Client: The site on this target, a sensor histidine kinase from Alphaproteobacteria, poses a mixed problem. Greasy helix faces sit beside several arginines and a flexible, glycine-rich loop. A small binder has to cover the grease without leaving the charges unanswered. These are the sequences.

Target: MEELRTLALSNAGQLELIYSPVDLADAVGAAVTGLEAELTAAGITLTRALGQAKTRADQMRIRQACVAVLENCLRYAPQSHVHVETRTEGDDVVFRCSDTGPGLVPENQARAFDRFWRADESRARSSGGSGLGLPIVRAIARAHGGDARIVPQETPGLTLEIRLPQHPAAVGKTGD
Starting binder, 63 residues: SSEVFRRLKRLARRLAEAGATLEEFQELMDEFLDFVPPELEPSYIIIVEEIIYLFMEFAAEQQ

A model of the two together, with the target as the first chain:
Amino acid sequence: MEELRTLALSNAGQLELIYSPVDLADAVGAAVTGLEAELTAAGITLTRALGQAKTRADQMRIRQACVAVLENCLRYAPQSHVHVETRTEGDDVVFRCSDTGPGLVPENQARAFDRFWRADESRARSSGGSGLGLPIVRAIARAHGGDARIVPQETPGLTLEIRLPQHPAAVGKTGD
Amino acid sequence: SSEVFRRLKRLARRLAEAGATLEEFQELMDEFLDFVPPELEPSYIIIVEEIIYLFMEFAAEQQ
């Protein structure tokens, strides 16, 4: 335990992102294709409206975030409909993923990005995964100068949003 | 940094070989993340997620 505390405090373990041109439409499309069998097996139907959403980002990490969003649907919204959308909004690019599953009550929405938090402790614990699903989505978004959030809605289901700057102010390494 | 990743990977292997459960390892990683400076938390969460998946692989090898 003391060794772990020392490691956390003594080392600047900042992950270095490798920035390249990325279109969120392509990243989301690839994630959907890569999970198509799992989505079908879970009884999920999917629609998409993937508008151009170009930014500079770490392609591998953005793909990781898109997959984590869809895996959240696989785990908590089986037998539902999922809609994925990408677009440019002013100075931002946006990915939204909406499901028609059970959603989260307001108090659980406030905790959905907490590390290792589970809406149904017994089911989430037994379903596998790292326990960092939505936390990883927000961590990746924040590492890019953006954020992730739950979009308020009155209908059943959950809408997750990743929002990134179209032109990040500071970049790490470039992959160009 | 690669040093943080390497040390956490070694810990994950040792604990998997010692029979730690996924829940016990997740609790340890949550405690680790509590000590990470807030500005580095996004980077460390990304690292720890990969480490947890490695722990699962190491634990599966013990069966």
């Amino acid at each position: 335990m003391e060794e772990l505390r020392t490691l956390a405090l003594s080392n600047a373990g900042q992950l270095e992102l490798i920035y390249s041109p990325v279109d969120l439409a392509d990243a989301v499309g690839a994630a959907v294709t890569g999970l198509e069998a799992e989505l079908t097996a879970a009884g999920i139907t999917l629609t998409r409206a993937l508008g151009q959403a170009k930014t500079r980002a770490d392609q591998m990490r953005i793909r990781q975030a898109c997959v984590a969003v869809l895996e959240n649907c696989l785990r908590y919204a089986p037998q539902s409909h999922v809609h994925v959308e990408t677009r440019t909004e002013g100075d931002d690019v946006v990915f939204r993923c909406s499901d028609t599953g059970p959603g989260l009550v307001p108090e659980n929405q406030a905790r959905a990005f907490d590390r290792f938090w589970r809406a149904d402790e017994s089911r989430a614990r037994s379903s596998g995964g790292s326990g960092l699903g939505l936390p990883i989505v927000r961590a990746i978004a924040r590492a890019h100068g953006g954020d992730a959030r739950i979009v308020p809605q009155e209908t059943p289901g959950l809408t997750l949003e990743i929002r990134l700057p179209q032109h990040p102010a500071a970049v790490g390494k470039t992959g160009d | 940094s690669s040093e943080v990743f390497r040390r956490l990977k070694r810990l994950a292997r040792r604990l998997a070989e010692a029979g730690a459960t996924l829940e016990e390892f997740q609790e340890l990683m949550d405690e680790f993340l509590d000590f990470v400076p807030p500005e580095l938390e996004p980077s460390y969460i990304i690292i720890v997620e990969e480490i947890i998946y490695l722990f699962m692989e190491f634990a599966a090898e013990q069966q």

Consultant: One caution first: the structures and the changes in binding are all predicted, not measured. The starting binder is the first parent sequence, and a design replaces it only if its predicted binding is better.

Client: The first design combines D30L, L33Y and P37W. What do those residues do beforehand?

Consultant: Asp30, on the binder's helix 2, forms a salt bridge and a backbone hydrogen bond with target Arg115 and lies against target Phe116. Leu33, on the same helix, also covers Arg115, while Pro37, in the next loop, only grazes target Ala8. Predicted affinity is far lower with the three mutations, so the parent sequence stays. The model finds no reliable placement, so new contacts can't be read. Leucine can't pair with an arginine, which may contribute.

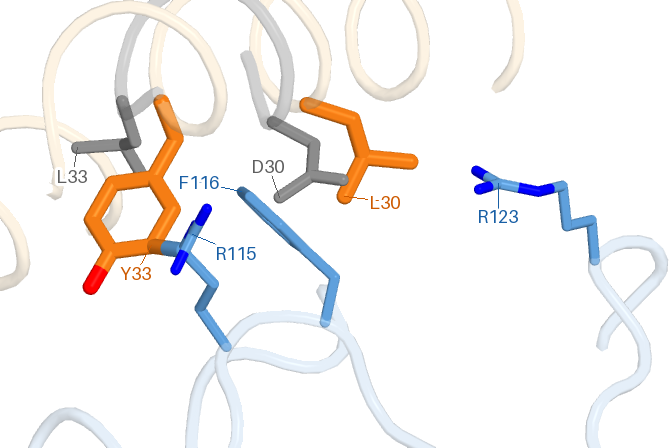
Close-up of D30L and L33Y, with old side chains gray, new ones orange, and the target's Arg115, Phe116 and Arg123 blue. These views use one predicted model apiece and draw its polar contacts as dashes; the text counts only contacts that most of the models share.

Client: What about L33T with E41D?

Consultant: Leu33 lies on target Arg115, and Glu41, on the binder's helix 3, forms a salt bridge with that same arginine. The design scores far below the parent sequence in the predictions, which is kept. Again no dependable pose emerges. Aspartate keeps the negative charge, so losing charge can't be the explanation; its shorter side chain, or threonine's smaller greasy surface, may be.

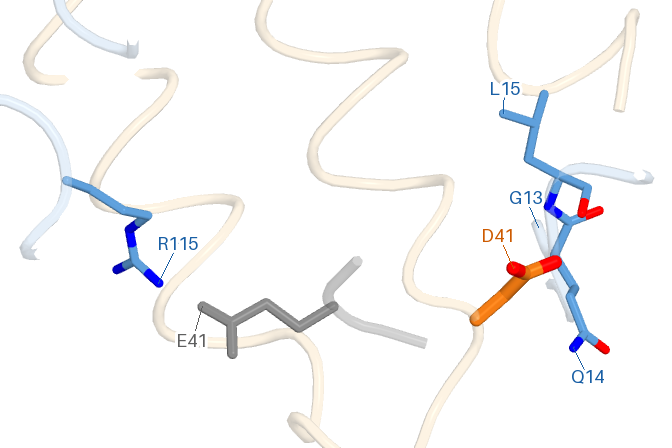
Close-up of E41D, laid onto the earlier design's pose, with the target's Gly13, Gln14, Leu15 and Arg115.

Client: Next come E23Y and M29K, both on helix 2.

Consultant: Glu23 forms a salt bridge with target Arg125, and Met29 has only slight contact with target Phe116. Computed binding goes down sharply, and the parent sequence is unchanged. The binder's placement is too uncertain to show what Tyr23 or Lys29 touches. Tyrosine carries no negative charge for Arg125, a plausible part of the loss, but the two mutations aren't separated.

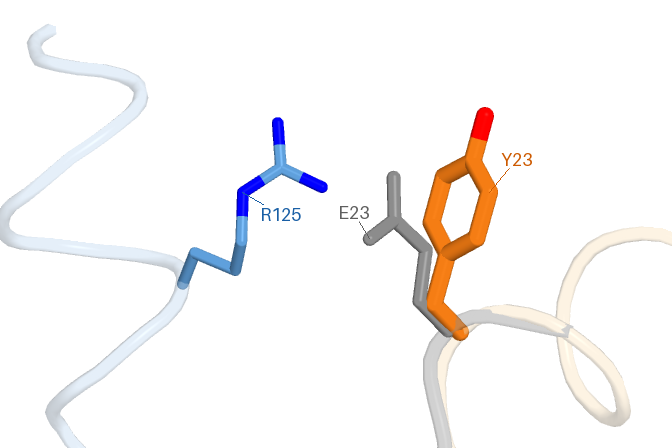
Close-up of E23Y, laid onto the earlier design's pose, with the target's Arg125.

Client: And D30P, F35L and I46V together?

Consultant: Asp30 holds target Arg115 as before. Phe35, also on helix 2, covers target Arg5. Ile46, on helix 3, reaches target Leu15, Arg61, Ile136, Ala139 and Ile140. Predicted affinity falls a long way, so this design isn't carried forward. The model can't place it with confidence. Proline fits poorly inside a helix, which is one likely problem among three changes.

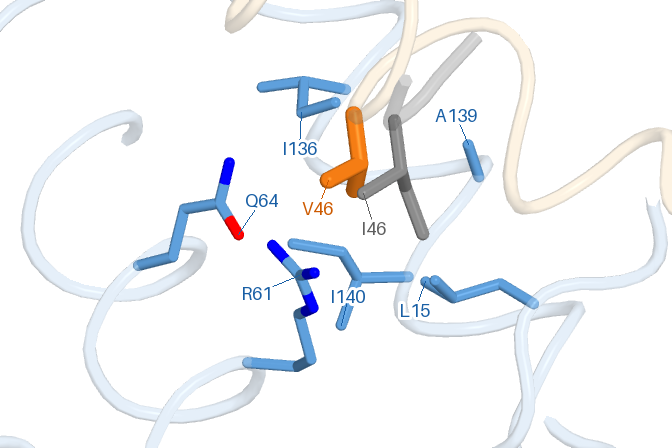
Close-up of I46V, laid onto the earlier design's pose, with the target's Leu15, Arg61, Gln64, Ile136, Ala139 and Ile140.

Client: The next design, P42D with E50D, puts two aspartates on helix 3. What is there to start with?

Consultant: Pro42 touches target Ala139, and Glu50 has no lasting contact. This design scores above the parent sequence in the predictions and becomes the new parent. Asp42 keeps Ala139 and adds target Arg142, while Asp50 forms a salt bridge with target Arg61. Nearby, the binder's Glu49 trades a hydrogen bond with target Gln64 for one with target Ser130. Negative charge beside two arginines probably helps, though the mutations' shares are unknown.

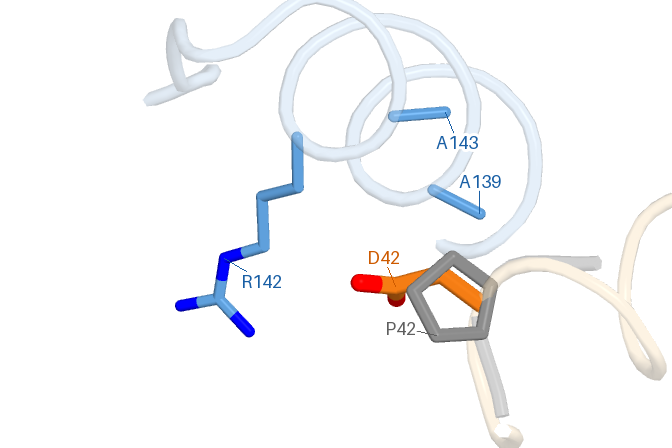
Close-up of P42D, with the target's Ala139, Arg142 and Ala143.

Client: Now F32L, with D50E restoring the original glutamate.

Consultant: Phe32, on helix 2, covers target Leu4, Leu7 and Ala8; Asp50 pairs with target Arg61. Predicted affinity is far lower, and the parent sequence stands. Leu32 keeps only Leu4, whereas Glu50 still makes the salt bridge. The binder's Asp30 also loses its backbone hydrogen bond to target Arg115. Leucine's smaller surface may cost something, but these contacts don't fully explain so large a drop.

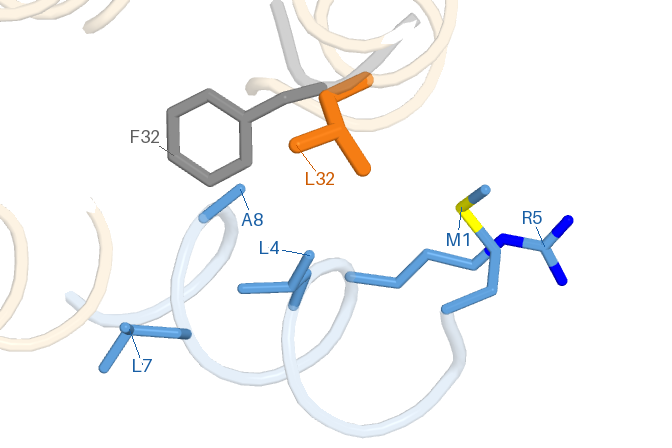
Close-up of F32L, with the target's Met1, Leu4, Arg5, Leu7 and Ala8.

Client: How do D34N and L40M fare?

Consultant: Asp34, on helix 2, has a salt bridge with target Arg115, and Leu40, at the start of helix 3, rests on target Gln14. Predicted affinity is essentially level, so the parent sequence remains. Asn34 has no steady contact, Met40 still covers Gln14, and Asp30's backbone hydrogen bond to Arg115 disappears. The binder's Asp30 and Glu41 still offer Arg115 negative charge, which may be why so little changes.

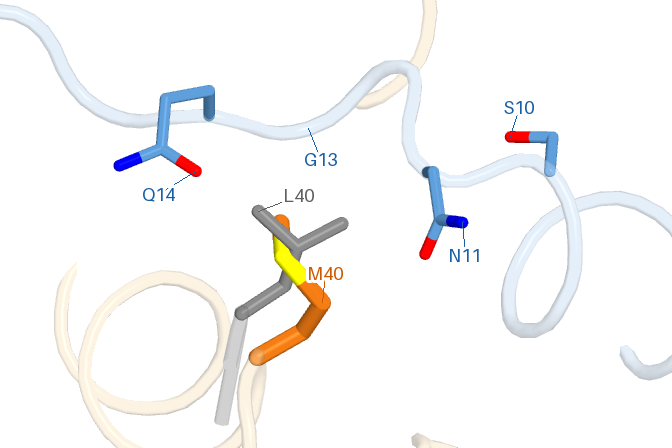
Close-up of L40M, with the target's Ser10, Asn11, Gly13 and Gln14.

Client: Then D30Q and E49A?

Consultant: Asp30 has its charged and backbone links to target Arg115, plus contact with target Phe116. Glu49, on helix 3, hydrogen-bonds to target Ser130 and touches target Ile136. Computed binding neither rises nor falls appreciably, and the parent sequence is retained. Gln30's side chain hydrogen-bonds to Arg115's backbone and lies against that residue; Ala49 keeps Ile136 alone. The binder's Gln26 and Ile52 lose Phe116. Glutamine's polarity may partly stand in for the lost charge.

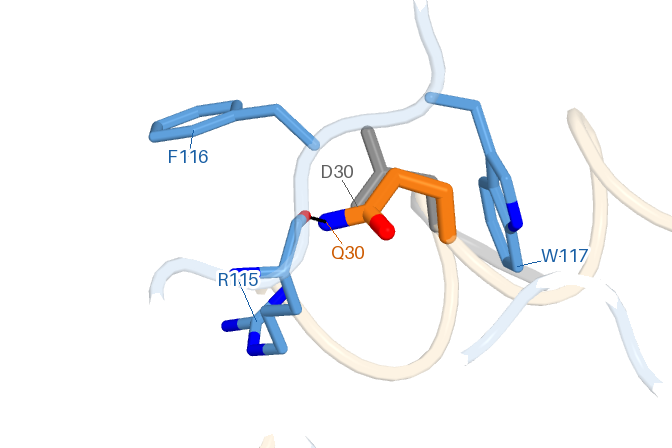
Close-up of D30Q, with the target's Arg115, Phe116 and Trp117.

Client: Q26P and D42R touch two different helices. What is at stake?

Consultant: On helix 2, Gln26 covers target Phe116, and its side chain hydrogen-bonds to the backbone of target Ser130. On helix 3, Asp42 meets target Ala139 and Arg142. The design scores far below the parent sequence in the predictions and is dropped. No trustworthy pose is available. Arginine at 42 would place positive charge near Arg142, a likely penalty, and proline can't replace glutamine's hydrogen bond.

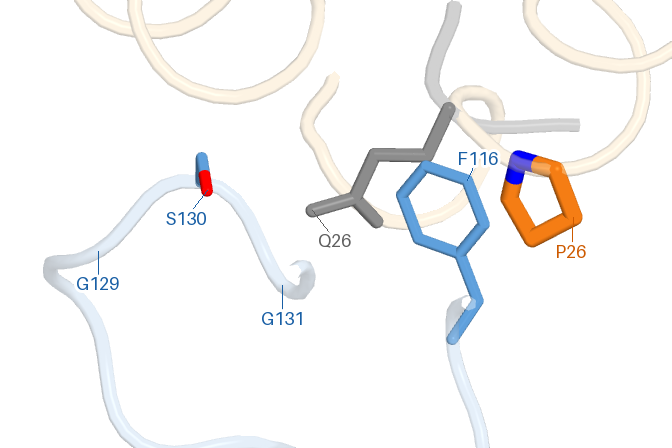
Close-up of Q26P, laid onto the earlier design's pose, with the target's Phe116, Gly129, Ser130 and Gly131.

Client: I46L and I52V look mild. Are they?

Consultant: Ile46 reaches target Leu15, Arg61, Ile136, Ala139 and Ile140; Ile52, further along helix 3, touches target Phe116 and Ser130. Even so, predicted affinity falls steeply, and the parent sequence holds. Leu46 loses only Arg61, Val52 loses Phe116, and the binder's Ile45 lets go of Ala139. Changed side-chain shape and size may loosen the fit, though the drop looks larger than the lost contacts suggest.

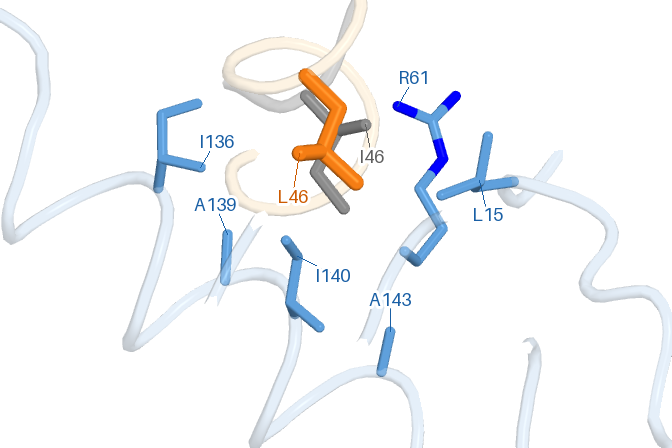
Close-up of I46L, with the target's Leu15, Arg61, Ile136, Ala139, Ile140 and Ala143.

Client: The next design has E31R, F32L again, and E49Y.

Consultant: On helix 2, Glu31 touches target Met1 and Phe32 covers target Leu4, Leu7 and Ala8. On helix 3, Glu49 bonds to target Ser130 and meets target Ile136. Predicted affinity is higher, making this the new parent sequence. Arg31 stays on Met1, Leu32 keeps only Leu4, and Tyr49 covers target Leu132 and Ile136. Asp50 also gains a hydrogen bond to target Gln64. Tyrosine's aromatic surface probably suits those greasy neighbors, but no design isolates it. F32L, at least, is tolerated in this company.

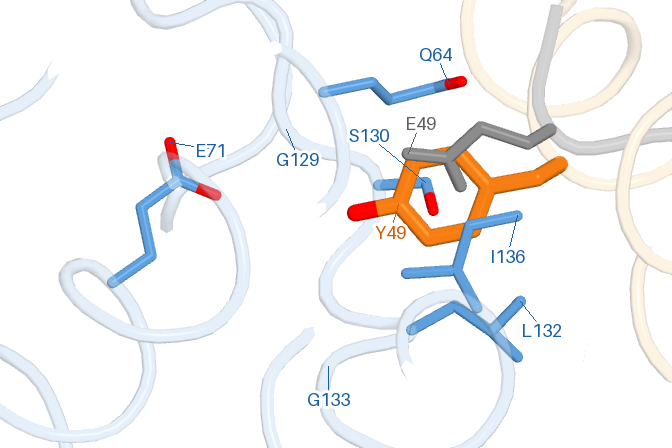
Close-up of E49Y, with the target's Gln64, Glu71, Gly129, Ser130, Leu132, Gly133 and Ile136.

Client: What of M29F, E41N and S43T?

Consultant: Met29 has no steady contact. Glu41 pairs with target Arg115, and Ser43, also on helix 3, covers target Gln14 and Leu15 while its side chain hydrogen-bonds to Leu15's backbone. Computed binding goes down by a large margin, so the parent sequence stays. The binder shifts: Phe29 reaches target Leu4, Asn41 contacts nothing steadily, and Thr43 bonds to the backbone of target Ala12 instead. Asparagine lacks the charge for a salt bridge, a probable cost.

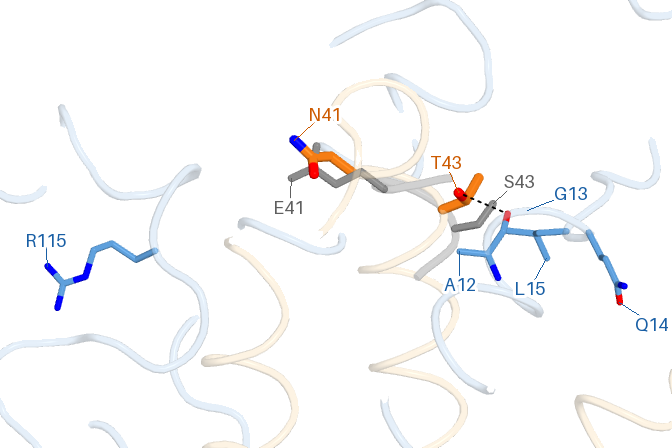
Close-up of S43T and E41N, with the target's Ala12, Gly13, Gln14, Leu15 and Arg115.

Client: S2L and Y53H sit far apart, on helices 1 and 3. Do they matter?

Consultant: Ser2 has no steady contact, and Tyr53 only skims target Gly129 and Ser130. The pair scores above the parent sequence in the predictions and takes its place. Leu2 still touches nothing steadily, while His53 settles against Ser130. Asp30 regains its backbone hydrogen bond to target Arg115, but the binder's Val4 loses target Ala12 and Gly13. These mixed contacts don't clearly explain the gain.

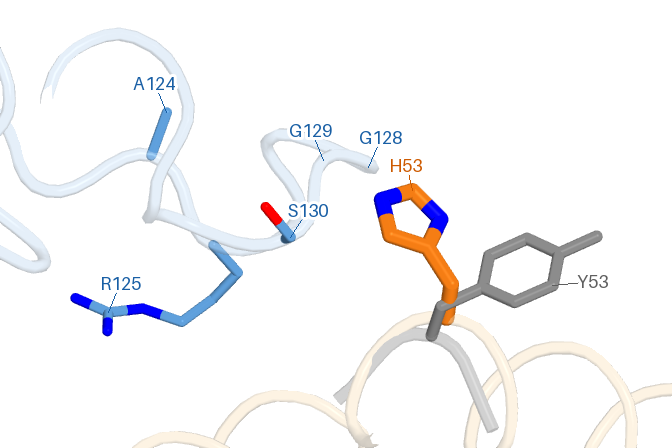
Close-up of Y53H, with the target's Ala124, Arg125, Gly128, Gly129 and Ser130.

Client: Consider E23N, L32I and Y49F.

Consultant: Glu23 now has no steady contact, Leu32 covers target Leu4, and Tyr49 spans target Gln64, Ser130, Leu132 and Ile136. Predicted affinity is lower, plainly but not drastically, and the parent sequence is kept. Asn23 remains idle and Ile32 still meets Leu4. Phe49 loses only Ser130, perhaps because it lacks tyrosine's polar hydroxyl. The binder's Arg31 and Phe35 also leave target Met1.

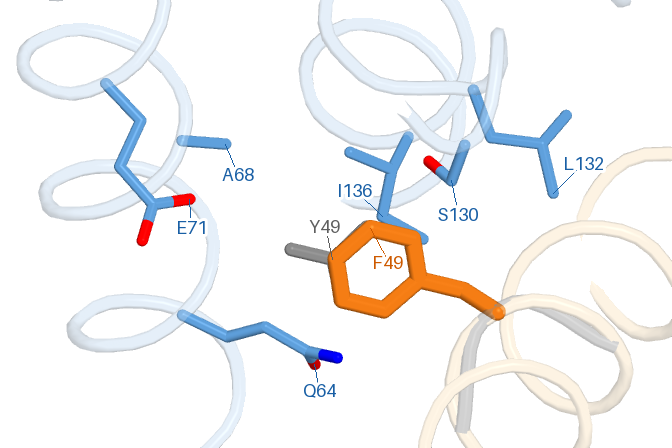
Close-up of Y49F, with the target's Gln64, Ala68, Glu71, Ser130, Leu132 and Ile136.

Client: Would more polar side chains help, as in L32S and Y44Q?

Consultant: Leu32 rests on target Leu4; Tyr44, on helix 3, covers target Ala8 and Gly13. Predicted affinity drops severely, leaving the parent sequence in place. The pose moves. Ser32 touches target Met1 and Leu4 and makes a backbone hydrogen bond to target Arg5. Gln44's side chain bonds to the backbone of target Leu7, Ala8 and Ser10, but Gly13 is lost. The extra hydrogen bonds apparently don't repay the lost greasy and aromatic surface.

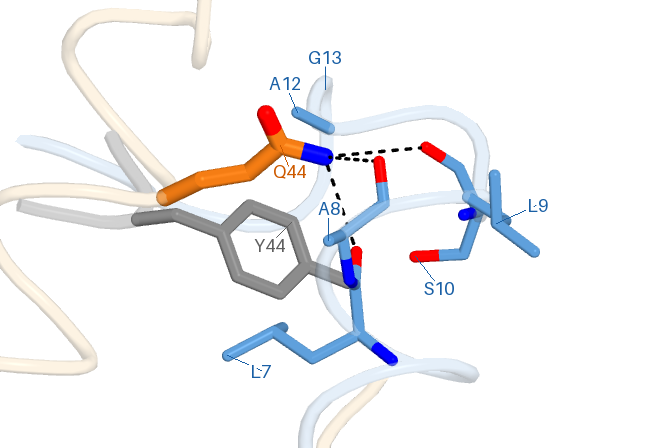
Close-up of Y44Q, with the target's Leu7, Ala8, Leu9, Ser10, Ala12 and Gly13.

Client: And S43A with Y49E?

Consultant: Ser43's side chain hydrogen-bonds to target Gln14 and to Leu15's backbone; Tyr49 spans target Gln64, Ser130, Leu132 and Ile136. The design scores far below the parent sequence in the predictions, which therefore remains. The binder shifts: Ala43 touches target Ala12 and Leu15, Glu49 keeps only Leu132 and Ile136, and Gln26 loses its contacts with target Phe116, Gly129 and Ser130. Alanine can't make serine's side-chain hydrogen bonds, a likely part of the loss.

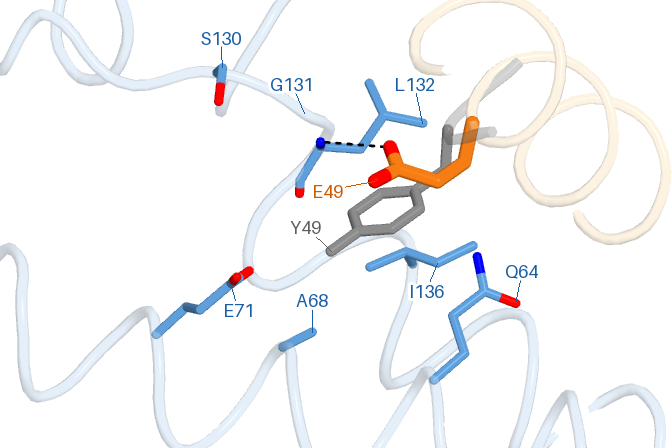
Close-up of Y49E, with the target's Gln64, Ala68, Glu71, Ser130, Gly131, Leu132 and Ile136.

Client: Which design is best overall?

Consultant: The one that brings in S2L and Y53H. It also carries E31R, F32L, P42D, E49Y and E50D, and its predicted affinity is far higher than the starting binder's.

Final binder: SLEVFRRLKRLARRLAEAGATLEEFQELMDRLLDFVPPELEDSYIIIVYDIIHLFMEFAAEQQ

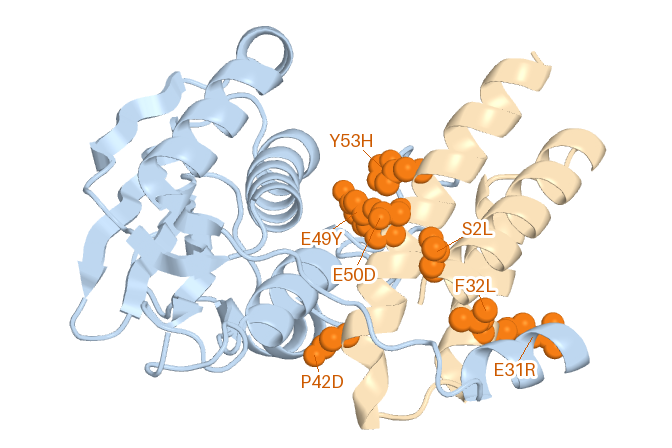
The whole final complex, with the target pale blue, the binder pale orange, and the side chains that differ from the start as orange spheres.

Client: So what does this target want from a binder?

Consultant: The predictions favor a greasy core edged with negative charge. On helix 3, Ile46 is central, and both leucine and valine there appear only in much weaker designs. Tyr49 suits the patch around target Leu132 and Ile136, and Tyr44 covers Ala8 and Gly13. On helix 2, position 32 accepts leucine, while serine appears in a much weaker design.

Acids belong near the arginines: Asp42 by Arg142, Asp50 by Arg61, and Asp30, Asp34 and Glu41 around Arg115. That last group has some slack, since D30Q and D34N each appear in designs that hold level. Glu41 looks less flexible, though its replacements always come with other changes. Small polar groups matter too: Ser43 at Gln14 and Leu15, and Gln26 at the glycine-rich loop.

Avoid proline within helix 2, positive charge at position 42, and trades of greasy surface for extra hydrogen bonds. Because every design combines mutations, these are leanings rather than rules, and whether any of these designs really binds is unknown.